Substitutions in a nanobody against a putative pterin-4-alpha-carbinolamine dehydratase

Target, a putative bacterial pterin-4-alpha-carbinolamine dehydratase: MVGRRGQEGAMAADEDTIEPPHGWELTGDRLHRELEFADFTEAFAFMTRVAAEAERMDHHPDWSNSYNTVTIDLVSHDAGGLTSRDQALAEAINSLVDAPDDV

Starting nanobody, numbered sequentially along the chain: QVQLQESGGGLVQPGGSLRLSCAASGRTVSIITMGWFRQAPGKGREFVASIIWVLGVTDYTDSVKGRFTISRDNAKNTMYLQMNNLKPEDTATYYCARKRLGAKTRGEEGYDHWGQGTQVTVSS

All structures and binding effects described here are predictions, and none has been measured.

1. For the L55->R variant, the predicted strength of binding shrinks. In the starting design, our first template, L55 of CDR2 lies against F44 and A45 on a target helix. With arginine there, the nanobody cannot be placed reliably. A long, charged side chain probably suits this nonpolar patch poorly, and leucine stays.

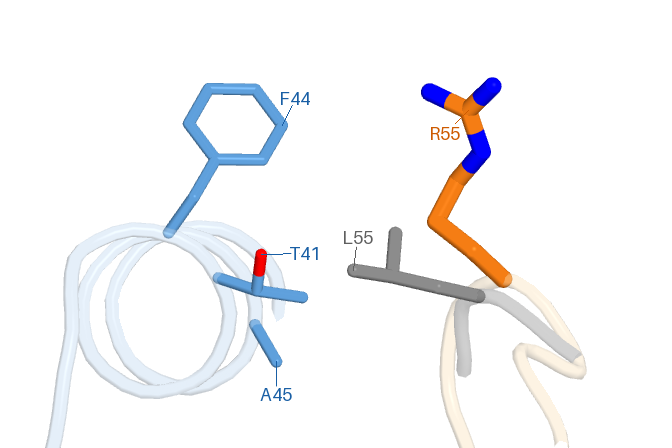
L55->R overlaid on the template's pose near target T41, F44 and A45, with the old side chain gray, the new one orange and target residues blue. Throughout, dashed lines are the polar contacts of just the one model drawn; the description keeps to bonds found in a majority of the models.

2. Predicted affinity after I31->G is greatly improved. This CDR1 position hydrogen-bonds to target R49 through its backbone, which glycine still does, but the nanobody shifts on the target. Its R27 gains a backbone hydrogen bond to R49 and a salt bridge with target E53, while coming close to the like-charged R56. Binder I52 loses touch with target T41, and binder L101 with E42. Removing the side chain plausibly lets the loop settle into a better fit. This variant becomes the template.

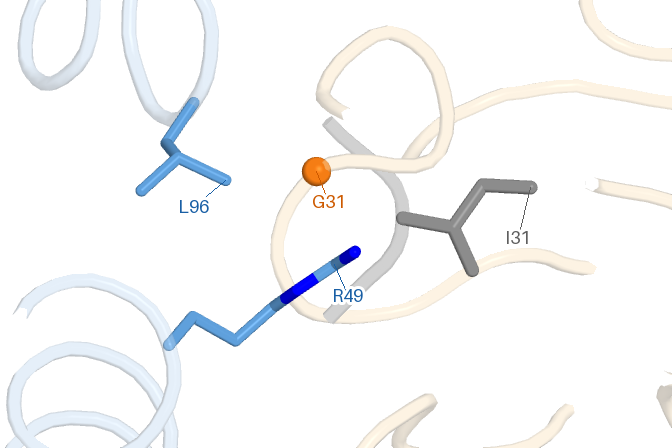
I31->G, with target R49 and L96.

3. If I32->Y is made, the nanobody is expected to bind much worse. In the template, I32 of CDR1 rests against target F46, a nonpolar contact well suited to isoleucine. The tyrosine variant yields no trustworthy model of the complex, perhaps because the ring and its hydroxyl need more room than the site offers. I32 is retained.

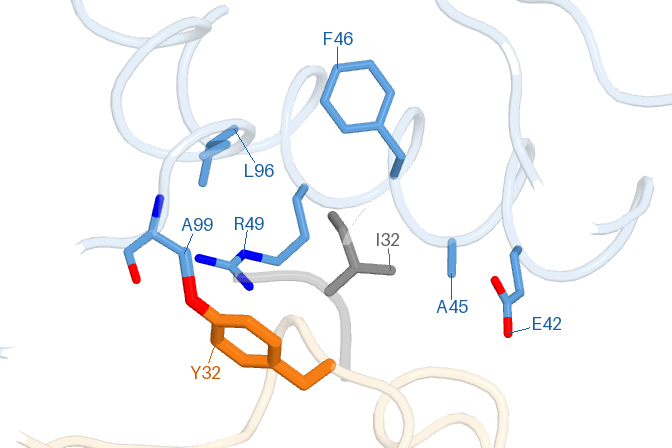
I32->Y, with target residues including A45, F46, R49 and L96.

4. For the L101->I variant, the computed strength of binding grows sharply. Either side chain at this CDR3 position meets target F37 and V97, so the local partners do not explain the gain. The new contacts appear elsewhere: binder R27 against target E53, binder R98 against L96, and binder H113 against A99. Branching nearer the backbone may adjust CDR3 so that the wider interface closes up. I101 joins G31 in the template.

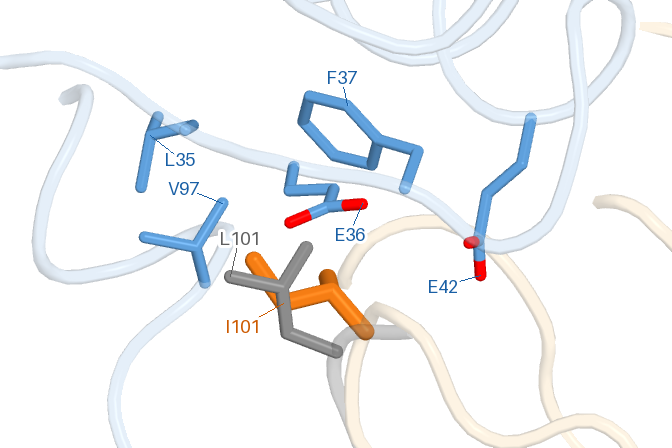
L101->I, with target residues including F37, E42 and V97.

5. Modelled affinity after K99->S is greatly reduced. K99 in CDR3 forms a salt bridge with target E42, and serine has neither the charge nor the reach to replace it. The variant has no dependable docked arrangement, which suggests that this ion pair helps anchor the loop. The template keeps its lysine.

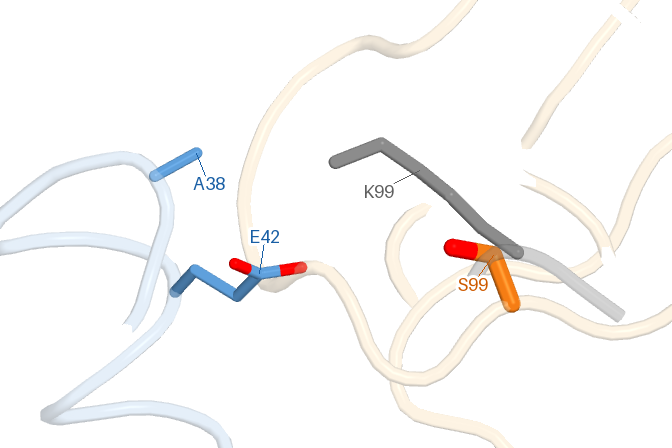
K99->S overlaid on the template's pose, with target A38 and E42.

6. If D112->S is made, the nanobody is predicted to bind better. D112, late in CDR3, sits against target A99 and P100, whereas serine only grazes them. Since contact diminishes, the benefit may come from relief: neither target side chain can pair with a carboxylate, and the neighboring stretch of the target is itself acidic. S112 is carried forward in the new template.

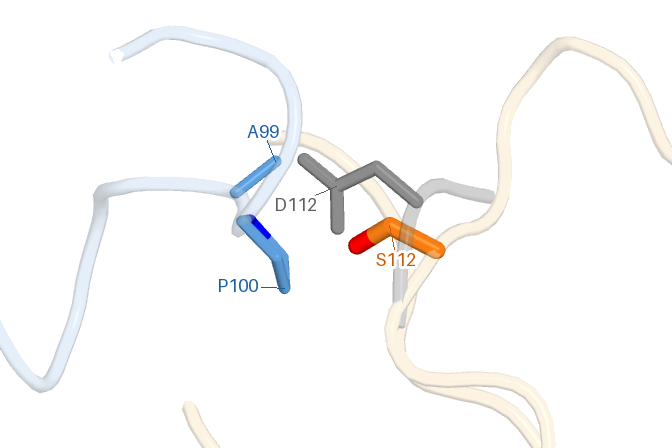
D112->S, with target A99 and P100.

7. For the I101->H variant, the predicted strength of binding falls steeply. Isoleucine gives target F37 and V97 an aliphatic partner, while histidine offers a flat, polar ring whose nitrogens need hydrogen bonds. That mismatch is a likely reason why no convincing complex emerges. I101 stays.

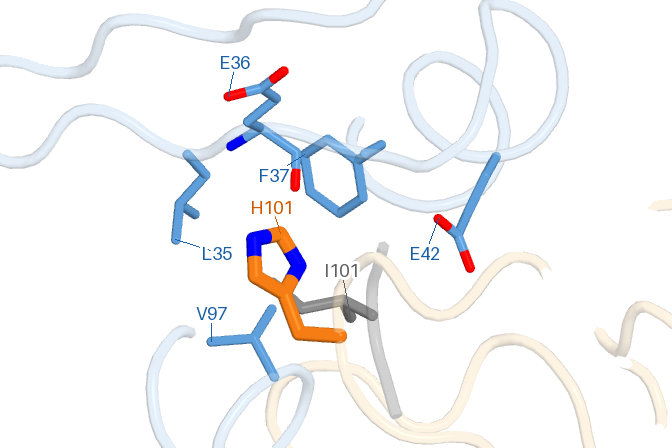
I101->H overlaid on the template's pose, with target residues including F37, E42 and V97.

8. Computed affinity after G102->L is much reduced. The backbone of G102 in CDR3 hydrogen-bonds to target E42. Leucine gives up that bond, leans on target L35 and F37, and comes with a shift of the whole nanobody. Binder S30 and T33 gain hydrogen bonds to target R49 and E42 respectively, and binder K104 reaches E36, but R27 in CDR1 leaves R49, E53 and R56. The added nonpolar contact apparently cannot pay for the polar bonds lost, and glycine is kept.

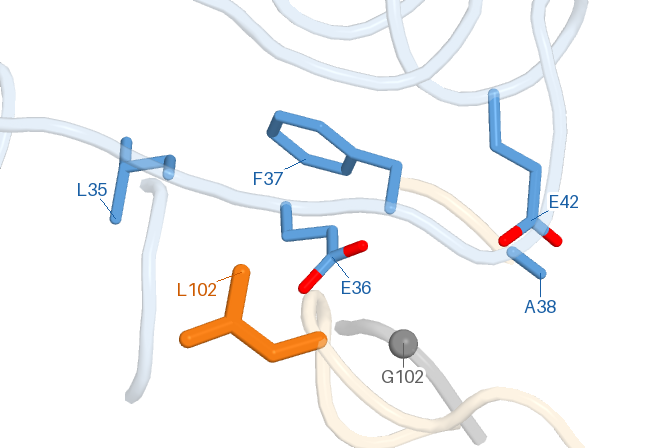
G102->L, with target residues including L35, F37 and E42.

9. If I101->L is made, restoring the original residue, the nanobody is expected to bind worse. Target F37 and V97 again touch either isomer. Around target E42, however, binder I32 gains a contact and T33 a hydrogen bond, while the backbone bond from G102 disappears. Together with variant 4, this suggests that side-chain shape at 101 influences how the surrounding loops sit. Isoleucine remains in the template.

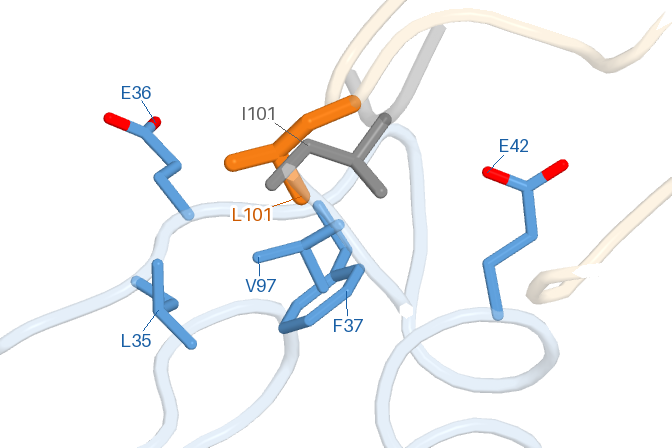
I101->L, with target residues including F37, E42 and V97.

10. For the V54->L variant, the modelled strength of binding drops markedly. V54 of CDR2 nestles against A45, T48 and R49, across a turn of the target helix. Leucine keeps only the contact with T48. Although larger, it seems unable to sit where the short, branched valine does, so V54 stays.

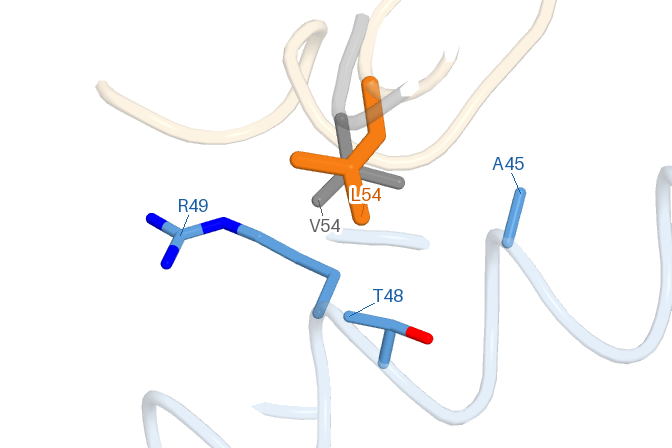
V54->L, with target A45, T48 and R49.

11. Predicted affinity after R27->E is sharply reduced. R27 in CDR1 makes a backbone hydrogen bond to target R49, pairs with E53, and lies against R56 despite their shared charge. Glutamate might look a better neighbor for R56, but in the same pose it would turn the salt bridge with E53 into a repulsion. The variant finds no reliable placement, suggesting that E53 is the partner that matters more. Arginine is retained.

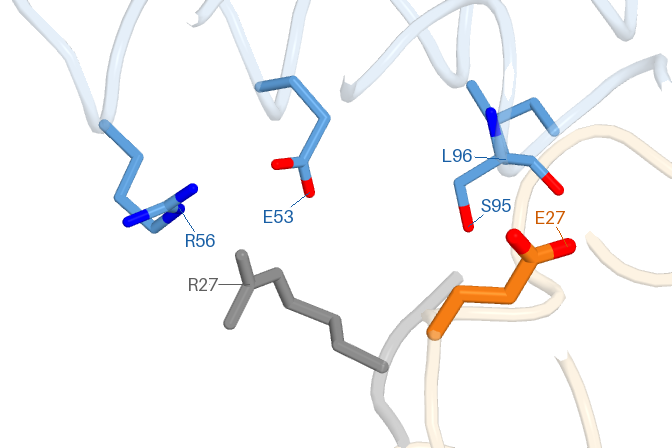
R27->E overlaid on the template's pose, with target E53, R56, S95 and L96.

12. If G31->L is made, the nanobody is predicted to bind far worse. G31 uses its backbone to hydrogen-bond to target R49, and with leucine the binding geometry becomes uncertain. Both isoleucine and leucine fare much worse here than glycine, so the loop probably needs either the free space or the backbone flexibility that glycine provides. G31 stays.

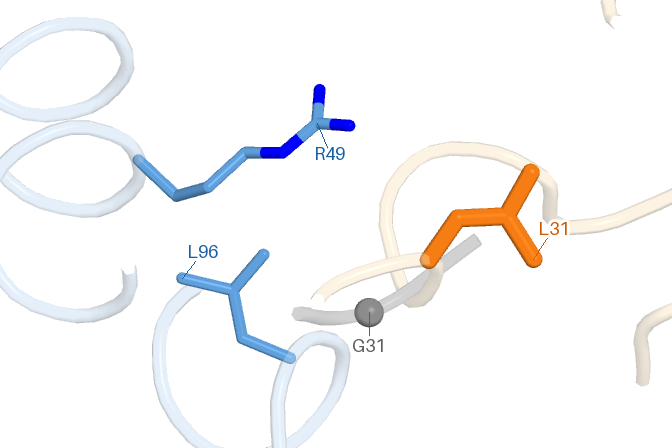
G31->L, with target R49 and L96.

13. For the S112->L variant, the computed strength of binding declines. Serine merely brushes target A99 and P100, while leucine makes a firmer contact with A99. As with the original aspartate, closer contact goes with a poorer result. Leucine is uncharged, so small size may matter here as well as the absence of charge. The template keeps S112.

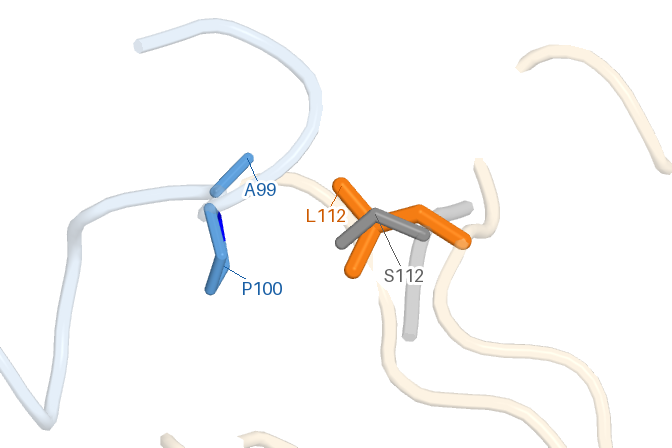
S112->L, with target A99 and P100.

14. Modelled affinity after H113->I is essentially unchanged. H113, at the end of CDR3, lies against target A99 and P100, and isoleucine holds on to P100 alone. This part of the interface appears to need neither the imidazole ring nor its contact with A99. With no clear gain, histidine stays.

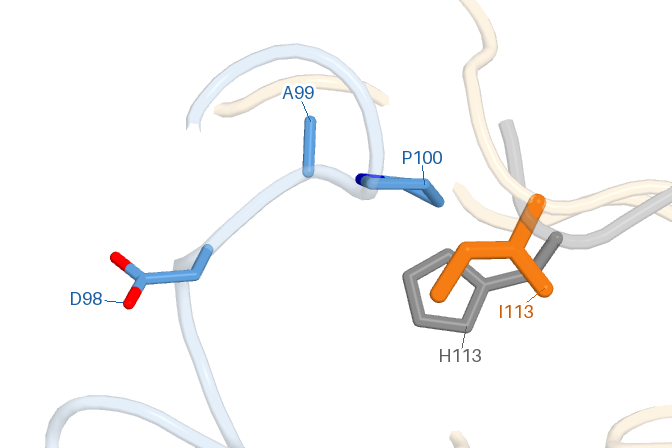
H113->I, with target D98, A99 and P100.

15. If I32->M is made, the nanobody is expected to bind much more weakly. In the current template, I32 contacts target A45 and F46. Methionine is also nonpolar, yet like tyrosine it leaves the complex without a well-defined arrangement. Hydrophobicity alone seems insufficient, and the site probably favors the compact, branched shape of isoleucine, which is kept.

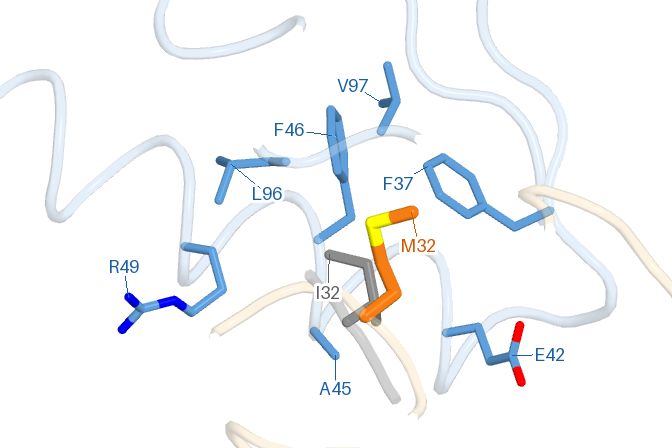
I32->M, with target residues including A45, F46, R49 and V97.

16. For the W53->A variant, the predicted strength of binding shrinks greatly. W53 of CDR2 lies against target R49, a favorable kind of pairing between an aromatic ring and arginine, whereas alanine makes no consistent contact. Binder L55 gains target F44, but framework R72 now comes near the like-charged R49. Binder T28 also loses its hydrogen bond to target S95, and binder R98 no longer rests against L96. The tryptophan may therefore both cover R49 and help position the other loops. It is retained.

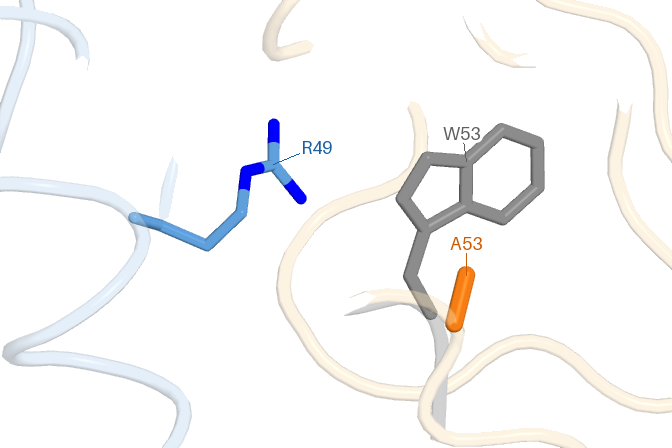
W53->A, with target R49.

The best design overall is the template established by variant 6, carrying I31->G/L101->I/D112->S. It is predicted to bind far better than the starting nanobody, and its interface is modelled with confidence.

Final sequence: QVQLQESGGGLVQPGGSLRLSCAASGRTVSGITMGWFRQAPGKGREFVASIIWVLGVTDYTDSVKGRFTISRDNAKNTMYLQMNNLKPEDTATYYCARKRIGAKTRGEEGYSHWGQGTQVTVSS

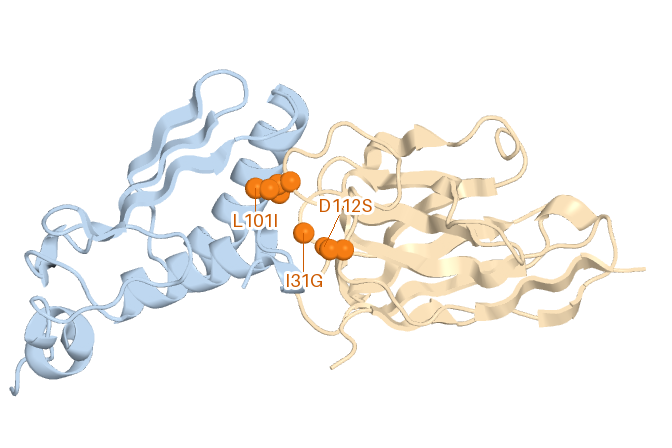
The whole final complex, with the target pale blue, the nanobody pale orange and the side chains that differ from the start as orange spheres.

Against this target, the predictions favor a binder that follows the helix bearing E42, A45, R49 and E53. The two glutamates call for positive partners, K99 for E42 and R27 for E53. Target R49 is met by the aromatic W53 and by hydrogen bonds from binder R27, S30 and G31. Glycine is favored at 31 and also at 102, whose backbone bonds to E42. Binder T28 and R98 add hydrogen bonds around target S95 and L96, though neither was substituted.

The nonpolar patches favor closely fitted aliphatic side chains: I32 against target A45 and F46, V54 against A45, T48 and R49, L55 against A45, and I101 against F37 and V97. Beside target A99 and P100, a small neutral residue does best at binder position 112, while 113 accepts histidine or isoleucine. The predictions argue against bulk at 31, 102 or 112, charged or polar replacements at 55 or 101, and loss of either salt bridge or the tryptophan. Even conservative swaps at 32, 54 and 101 are costly in these models, so shape appears to count as much as hydrophobicity.